The starting design was an 86-residue helical minibinder set against NADPH-dependent 7-cyano-7-deazaguanine reductase from Actinomycetota, possibly a single domain of the enzyme. Every structure and outcome here came from a computer model, and none was confirmed by experiment.

Target sequence: MSESTPGTITALGREVRGPMDHLEWFPAPEHCTRVRFSSDELSSVCPITGQPDHSSVVIEYEPGQRCIESKSLKLYLWSFRDRPVFAEALAAEIAAEVNRTVEPRGVKVVVTQHVRGGIVTEATAEL

Starting binder sequence: SNLSRKARKFFIAMFENMTEMLLKQGYSLEEVKNILEFIAKMLLEGSHKQEMIDAGLLPDDSEEEQYEILFEAIEEAIDEVIKKNQ

In silico complex, binder last:
């Protein structure tokens, strides 16, 4: 059974999807002018140490004709959990994928990485 | 130097992975290059630069030399992925 596509049939009649490498969209409702998502559970792997990194992410965009489908966003963010990637690259990759998928008037992505040693990394990408 | 060679290998591998994923998502090669160059700039302007230096993954040289390493790694990574897909 494929885990890589939306709408995969599940064992108990519920839709269960695996991680996704892309976002999906739906037509933007009239009067929807600004959308903001936040999550405190963005996980990846440190490219330097190989240890888990735990971050939060804020995604803000001004819709044109499309809005991000929220289930796809959860699965897309989940896809980073095993990837060796820096916070700066996370922010840039997410912003690019939002921009490509929903073609917004603007997008801002902020990744805030938990850090040891008293430094909090905050990486911002705007398109 | 051995440090410069180690840095190149690390970044080539990292950028190859990113190139493969972005191409799979449907980005053009020009778009991939622009995204990777943007990431390289953010890495050298961000807090992880010193951590990479401390770990021996980036030489503690001029910014110009650090940019050269990353941009050359981007070009080589893209070339390697193109070769694999031919």
């Amino acid at each position: 059974m494929s885990e890589s596509t939306p709408g995969t049939i599940t064992a108990l009649g519920r839709e269960v999807r695996g991680p996704m490498d892309h976002l999906e969209w739906f037509p933007a409702p009239e009067h929807c002018t600004r959308v903001r998502f936040s999550s405190d559970e963005l996980s990846s792997v440190c490219p330097i140490t190989g240890q888990p990194d735990h971050s939060s992410v804020v995604i803000e965009y001004e819709p044109g004709q499309r809005c991000i489908e929220s289930k796809s966003l959860k699965l897309y963010l989940w896809s980073f959990r095993d990837r060796p990637v820096f916070a700066e690259a996370l922010a840039a990759e997410i912003a690019a994928e939002v921009n490509r998928t929903v073609e917004p008037r603007g997008v801002k992505v902020v990744v805030t990485q938990h850090v040891r040693g008293g430094i909090v990394t905050e990486a911002t990408a705007e398109l | 130097s051995n440090l410069s060679r180690k840095a190149r290998k690390f970044f080539i591998a990292m950028f190859e992975n990113m190139t493969e994923m972005l191409l799979k998502q449907g980005y053009s090669l020009e778009e991939v290059k622009n995204i990777l160059e943007f990431i390289a700039k953010m890495l050298l302007e961000g807090s992880h630069k010193q951590e990479m230096i401390d770990a021996g993954l980036l030489p503690d040289d001029s910014e110009e030399e650090q940019y050269e390493i990353l941009f050359e790694a981007i070009e080589e990574a893209i070339d390697e992925v193109i070769k694999k897909n031919q």

The binder's second helix laid I35, F38 and I39 over a patch of target alanines (A89, A92, A96 and A125), with M42 and L43 against target E88. Target F86, in a loop, was surrounded by binder F10, M14, L43, H48 and M52, while binder E51 and L57 leaned on target I48. At the other end, binder K24, Q25 and Y27 made polar contacts around target D21, E97 and R100.

Each step was made on, and compared with, the parent sequence, meaning the best design up to that point.

## Step 1: S47T

S47T left predicted binding essentially unchanged. Serine at this position in the binder's third helix hydrogen-bonded to target T121, and threonine kept that bond through its own hydroxyl. The added methyl group brought no apparent benefit, and the parent sequence was retained.

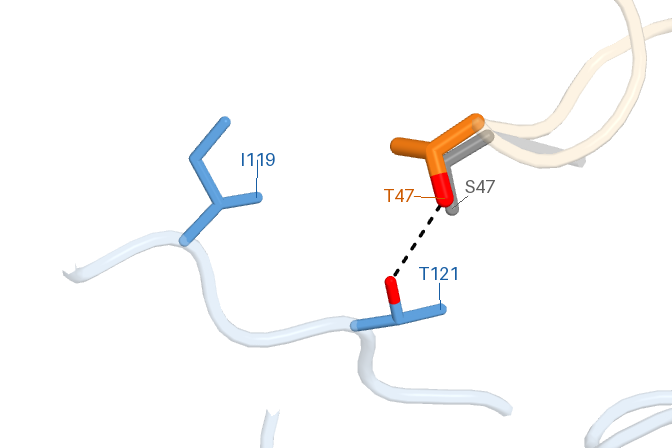
S47T near target I119 and T121, with the old side chain in gray, the new one in orange and target residues in blue. Throughout, dashed lines are the polar contacts of just the one model drawn; the discussion ignores those that don't recur across predictions.

## Step 2: L43F

L43F was predicted to diminish binding sharply. The leucine, in the second helix, had rested against target F86 and E88; with phenylalanine, the model could not place the binder reliably. A rigid, larger ring may not fit the space the leucine occupied. The substitution was dropped.

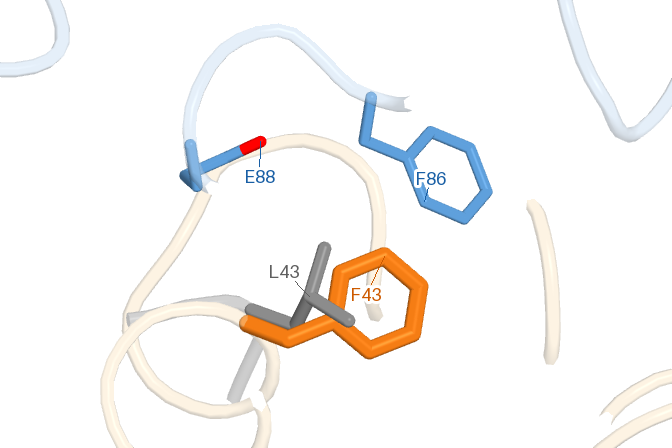
L43F beside target F86 and E88.

## Step 3: L57H

With L57H, the binder was far less likely to bind, by the model. L57 sat in a binder loop and touched target I48, a pairing of aliphatic side chains. The variant had no dependable bound arrangement, perhaps because a polar ring is a poor partner for isoleucine. Leucine stayed.

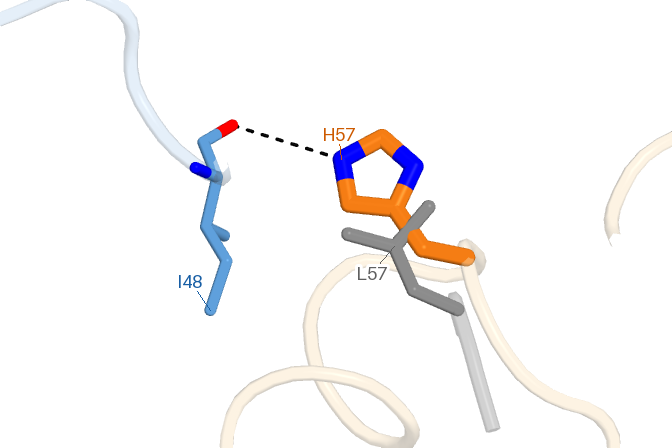
L57H beside target I48.

## Step 4: I39V

I39V diminished predicted binding. The isoleucine reached from the second helix to target A89 and A92, and with valine the binder's placement became uncertain. Alanines offer little side chain of their own, so losing even a single carbon on the binder's side may have left a gap. The parent sequence stood.

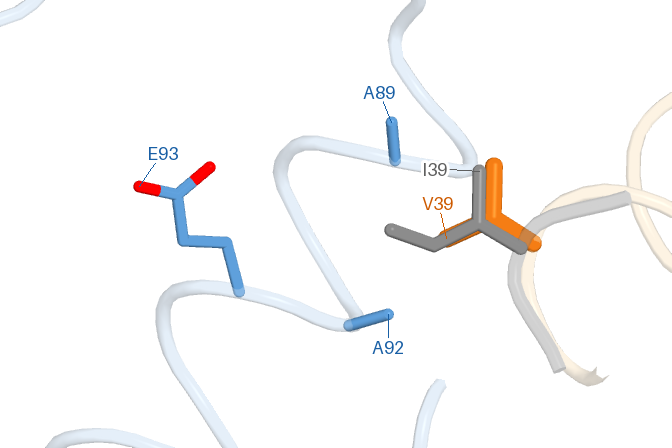
I39V near target A89, A92 and E93.

## Step 5: Y27E and H48K

Together, Y27E and H48K made the binder less likely to bind, by the model. Binder Y27, in a loop, had lain against target A96 and R100 and hydrogen-bonded to E97 and to the backbone of A96 and E97. Binder H48, in the third helix, had touched target F86, E88 and T121 and hydrogen-bonded to E88 and Q113.

The variant yielded no trustworthy complex. A glutamate near target E97 could be repelled, but this step could not assign the loss to either substitution. Neither was carried forward.

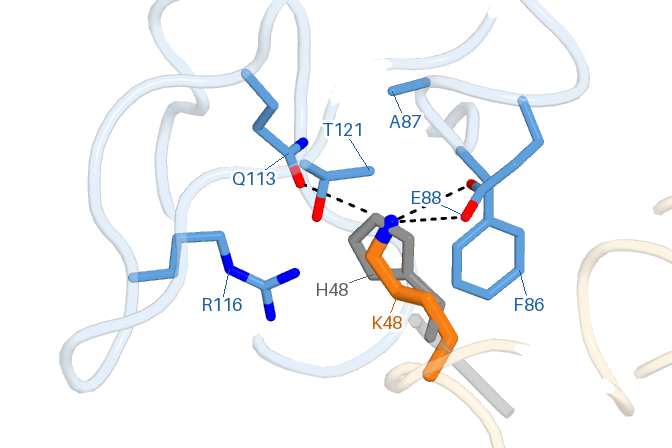
H48K among target F86, A87, E88, Q113, R116 and T121.

## Step 6: M21R

M21R was predicted to boost binding. Methionine in the binder's first helix had only grazed target R83. Arginine lay against R83 and formed a salt bridge with target E93. This brought like charges close together, but the bridge and the closer packing apparently outweighed the repulsion. The variant became the parent sequence.

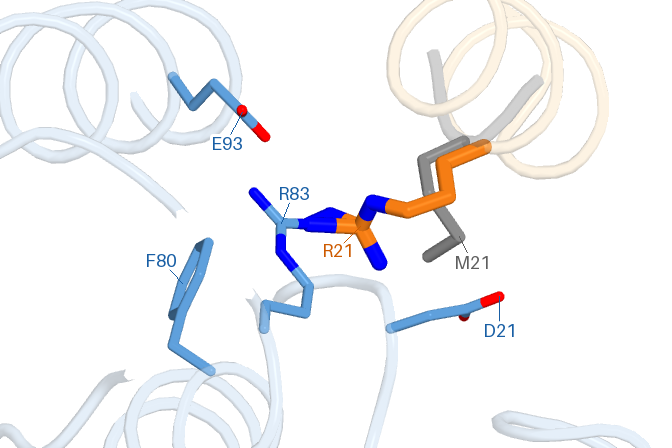
M21R near target D21, F80, R83 and E93.

## Step 7: H48F

By the model, H48F left the binder less likely to bind. Phenylalanine kept histidine's packing against target F86 and E88, but lost the contact with T121 and the hydrogen bonds to E88 and Q113. A wholly nonpolar side chain seemed a poor match for the carboxylate of E88, and the substitution was set aside.

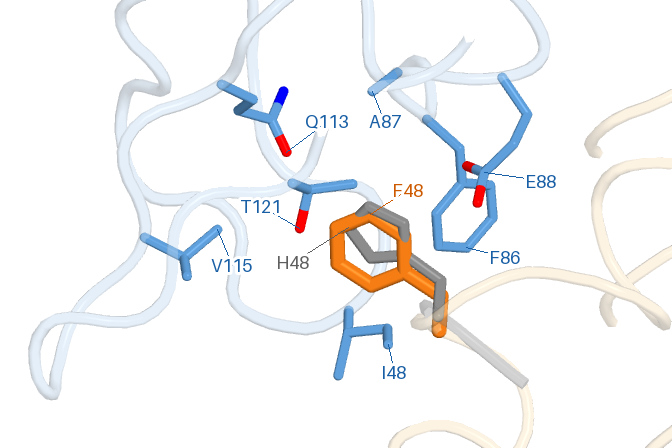
H48F among target I48, F86, A87, E88, Q113, V115 and T121.

## Step 8: R21E and H48Q

Pairing R21E with H48Q greatly diminished predicted binding. Binder R21 had bridged to target E93, and binder H48 had hydrogen-bonded to target E88 and Q113. No reliable complex emerged to show what replaced these contacts. Reversing the charge at position 21 would set an acid near E93, a plausible penalty, though the glutamine may also have contributed. The parent sequence was kept.

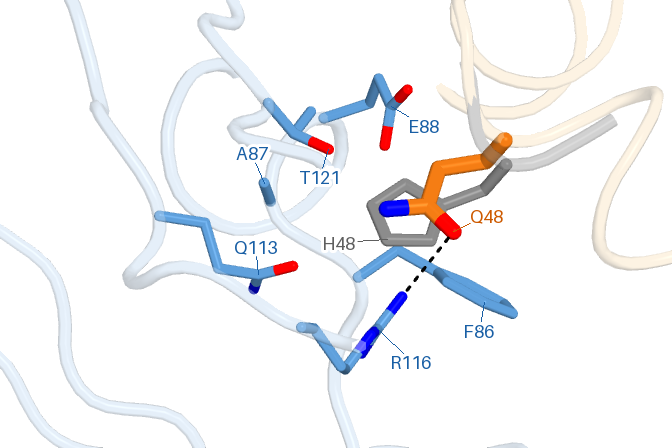
H48Q among target F86, A87, E88, Q113, R116 and T121.

## Step 9: G26A and L43K

The binder carrying G26A and L43K was much less likely to bind, by the model. Binder G26, in the loop after the first helix, had only brushed target R100, whereas L43 had sat against target F86 and E88. The model found no convincing placement for the variant. Lysine may have put a charge into a snug nonpolar contact, or alanine may have strained the loop; the effects could not be separated. Both were discarded.

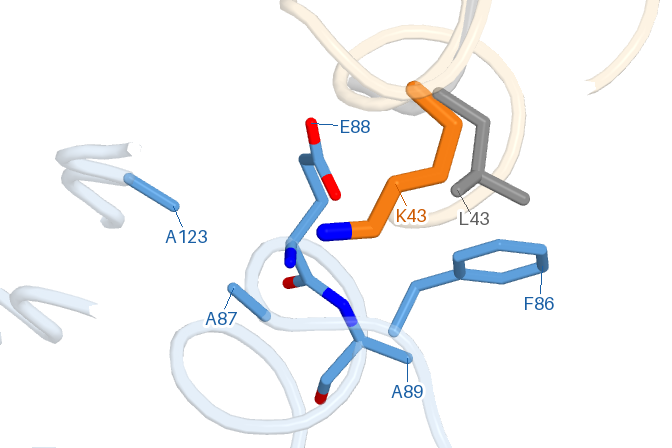
L43K, with the variant laid onto the earlier design's pose, near target F86, A87, E88, A89 and A123.

## Step 10: H48L

A large drop in predicted binding followed H48L. Histidine had combined packing on target F86 with polar contact to E88, and with leucine the binding arrangement was left unresolved. As with phenylalanine, the likely problem was a nonpolar group beside an acid, although the contacts did not explain why leucine fared worse. It was not adopted.

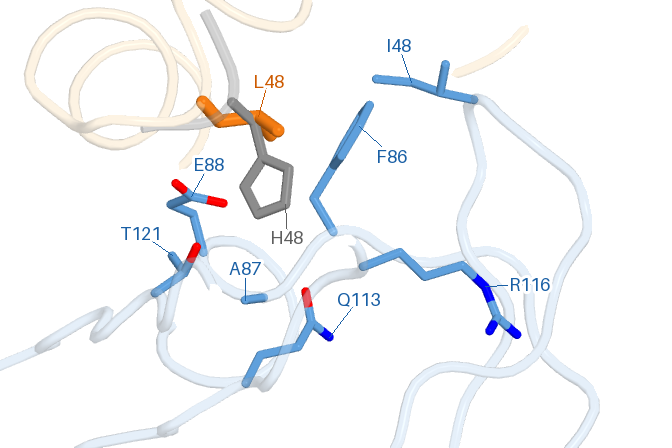
H48L among target I48, F86, A87, E88, Q113, R116 and T121.

## Step 11: A55L

A55L was predicted to diminish binding. Alanine in the third helix had made only glancing contact with target I48, and leucine packed against it properly. Elsewhere, however, binder Y27 lost its hydrogen bond to the backbone of target A96. The extra bulk may have nudged the whole binder, trading a local gain for a distant loss. Alanine was retained.

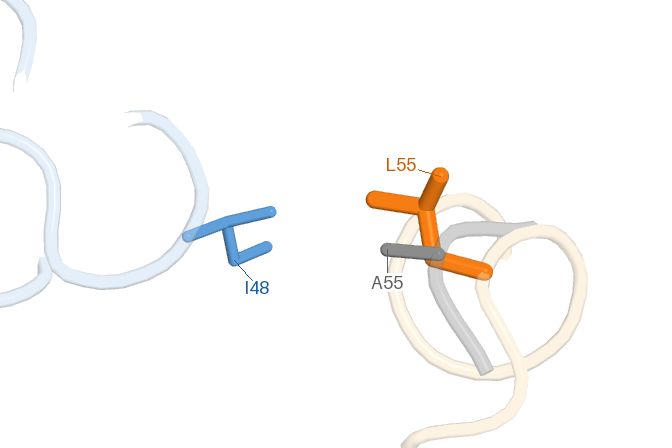
A55L beside target I48.

## Step 12: M18S and M52L

With M18S and M52L, the binder was more likely to bind, by the model. In the first helix, M18 had scarcely reached target A89 and E93, while serine hydrogen-bonded to target R83 and E93. In the third helix, leucine kept the contact of M52 with target F86 and added target I48.

Nearby, binder N17 gained a hydrogen bond to target R83, and binder R21 gained one to target S79 along with packing on F80. The small serine may have let the first helix settle closer, but neither substitution was tested alone. Both entered the parent sequence.

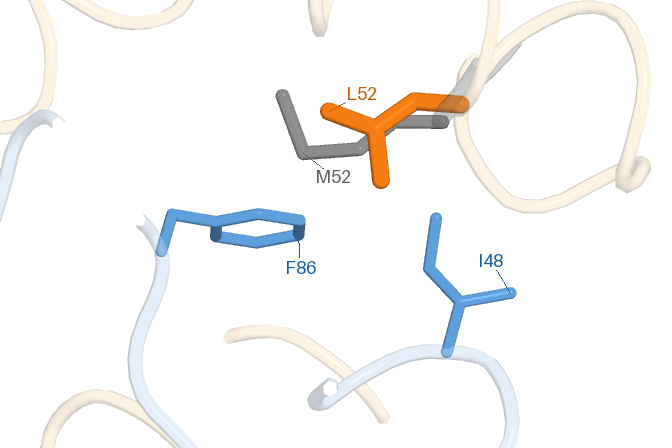
M52L beside target I48 and F86.

## Step 13: L57A

Predicted binding diminished with L57A. The loop leucine had covered target I48, whereas alanine made no consistent contact with the target. Its methyl group was nonpolar but presumably too short to reach. The parent sequence did not change.

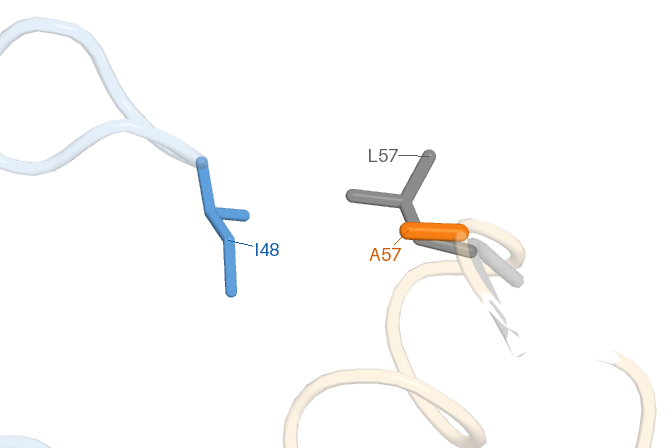
L57A beside target I48.

## Step 14: G26Q and L52N

G26Q and L52N together were predicted to diminish binding. Glutamine at binder position 26 only skimmed target R100, as glycine had. Asparagine at position 52 reduced leucine's packing on target I48 and F86 to marginal contact. That loss was the more visible explanation, but a cost from replacing the loop glycine could not be excluded. Neither was kept.

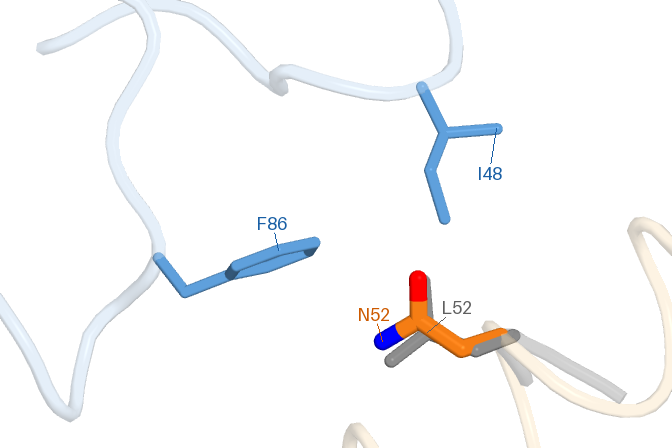
L52N beside target I48 and F86.

## Step 15: F10M

F10M made the binder less likely to bind, by the model. From the first helix, phenylalanine had contacted target P47 and F86. Methionine held on to P47 and touched I48 but let go of F86, which suggested that the contact between aromatic rings was worth more than a flexible nonpolar substitute. F10 remained.

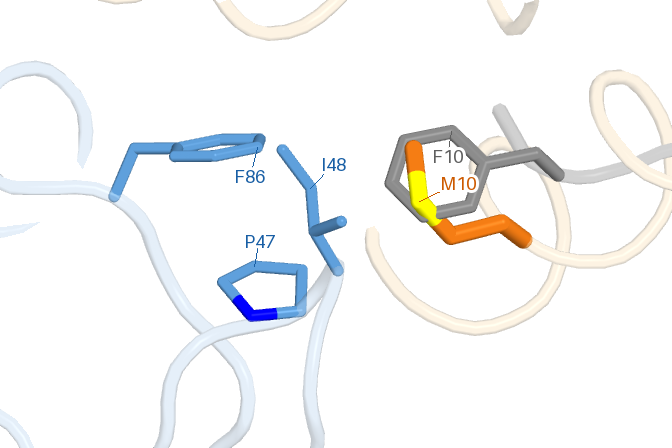
F10M near target P47, I48 and F86.

## Step 16: L57Q

The model predicted that L57Q would diminish binding. Glutamine was long enough in principle to replace the binder's leucine, yet it formed no lasting contact with target I48 or any other target residue. Taken with histidine and alanine, this implied that position 57 needed both reach and nonpolar character. Leucine was again retained.

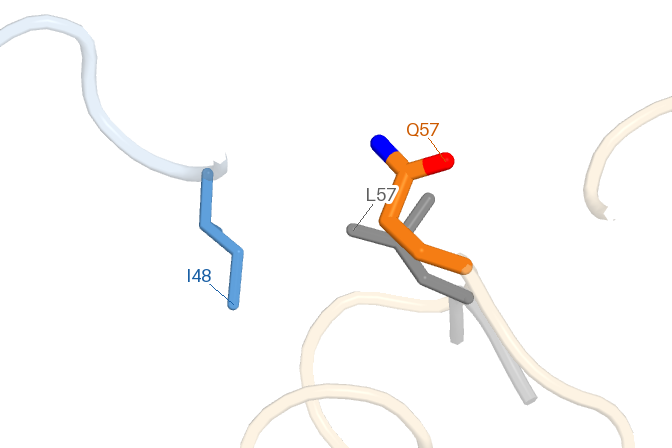
L57Q beside target I48.

## Step 17: H48K

On its own, H48K was predicted to boost binding. Lysine kept the packing on target F86 and E88 while giving up histidine's contact with T121 and its hydrogen bonds to E88 and Q113. Binder S47 also lost its bond to target T121, and binder A55 came against target I48 as L52 left it.

These contacts did not readily explain the gain. Lysine's carbon chain beside F86 and its positive charge near E88 may have suited the site, although no salt bridge was seen. The result cast suspicion on Y27E in step 5, with the caveat that the parent sequence had changed since then. H48K was carried forward.

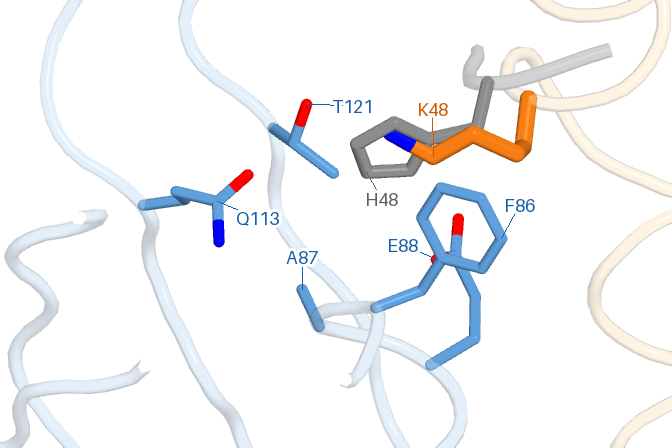
H48K among target F86, A87, E88, Q113 and T121.

## Step 18: Y27F and E51S

Y27F with E51S left the binder less likely to bind, by the model. Phenylalanine preserved the binder's packing on target A96 and R100 but, lacking tyrosine's hydroxyl, lost the hydrogen bonds to E97 and the nearby backbone. Serine in the third helix barely reached target I48, which E51 had lain against.

Elsewhere, binder K24 gained a salt bridge to target D21 and binder L52 shifted from target F86 to I48. Binder R21 lost its bridge to target E93, and binder N17 its packing on target P84. Either substitution could have driven the decline, and both were dropped.

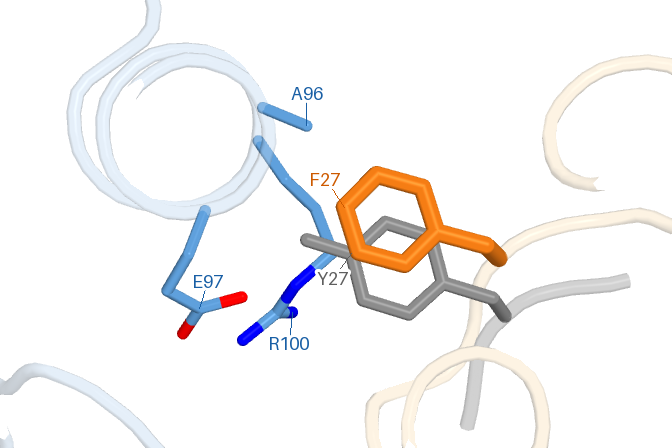
Y27F near target A96, E97 and R100.

## The final design

The best design overall came from step 17 and carried M18S, M21R, H48K and M52L. It was far more likely to bind than the starting design, by the model, and its interface was predicted with confidence.

Final binder sequence: SNLSRKARKFFIAMFENSTERLLKQGYSLEEVKNILEFIAKMLLEGSKKQELIDAGLLPDDSEEEQYEILFEAIEEAIDEVIKKNQ

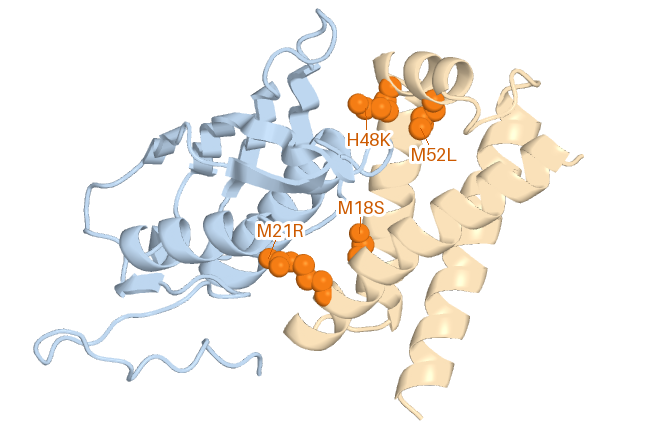
The whole final complex, with the target in pale blue, the binder in pale orange and the side chains that differ from the start as orange spheres.

## What the predictions favored

The predictions favored well-fitted nonpolar side chains around target P47, I48 and F86: an aromatic ring at binder position 10 and leucines at 43, 52 and 57, supported by M14. Over the target's alanine patch, they preferred isoleucine to valine at binder position 39, alongside the untested I35 and F38.

Around target S79, R83 and E93, they favored polar side chains, with arginine at binder position 21 and serine at 18, the latter tested only together with M52L. Beside target F86 and E88, lysine did best at binder position 48, followed by histidine. Tyrosine at binder position 27 supplied both packing and hydrogen bonds near target A96, E97 and R100, though it was only ever replaced in paired substitutions. Binder position 47 accepted serine or threonine.

The model disfavored extra bulk at binder positions 43 and 55, short or polar side chains at 57, and purely nonpolar ones at 48. Less certainly, since these came in pairs, it argued against acids at 21 and 27, lysine at 43 and asparagine at 52.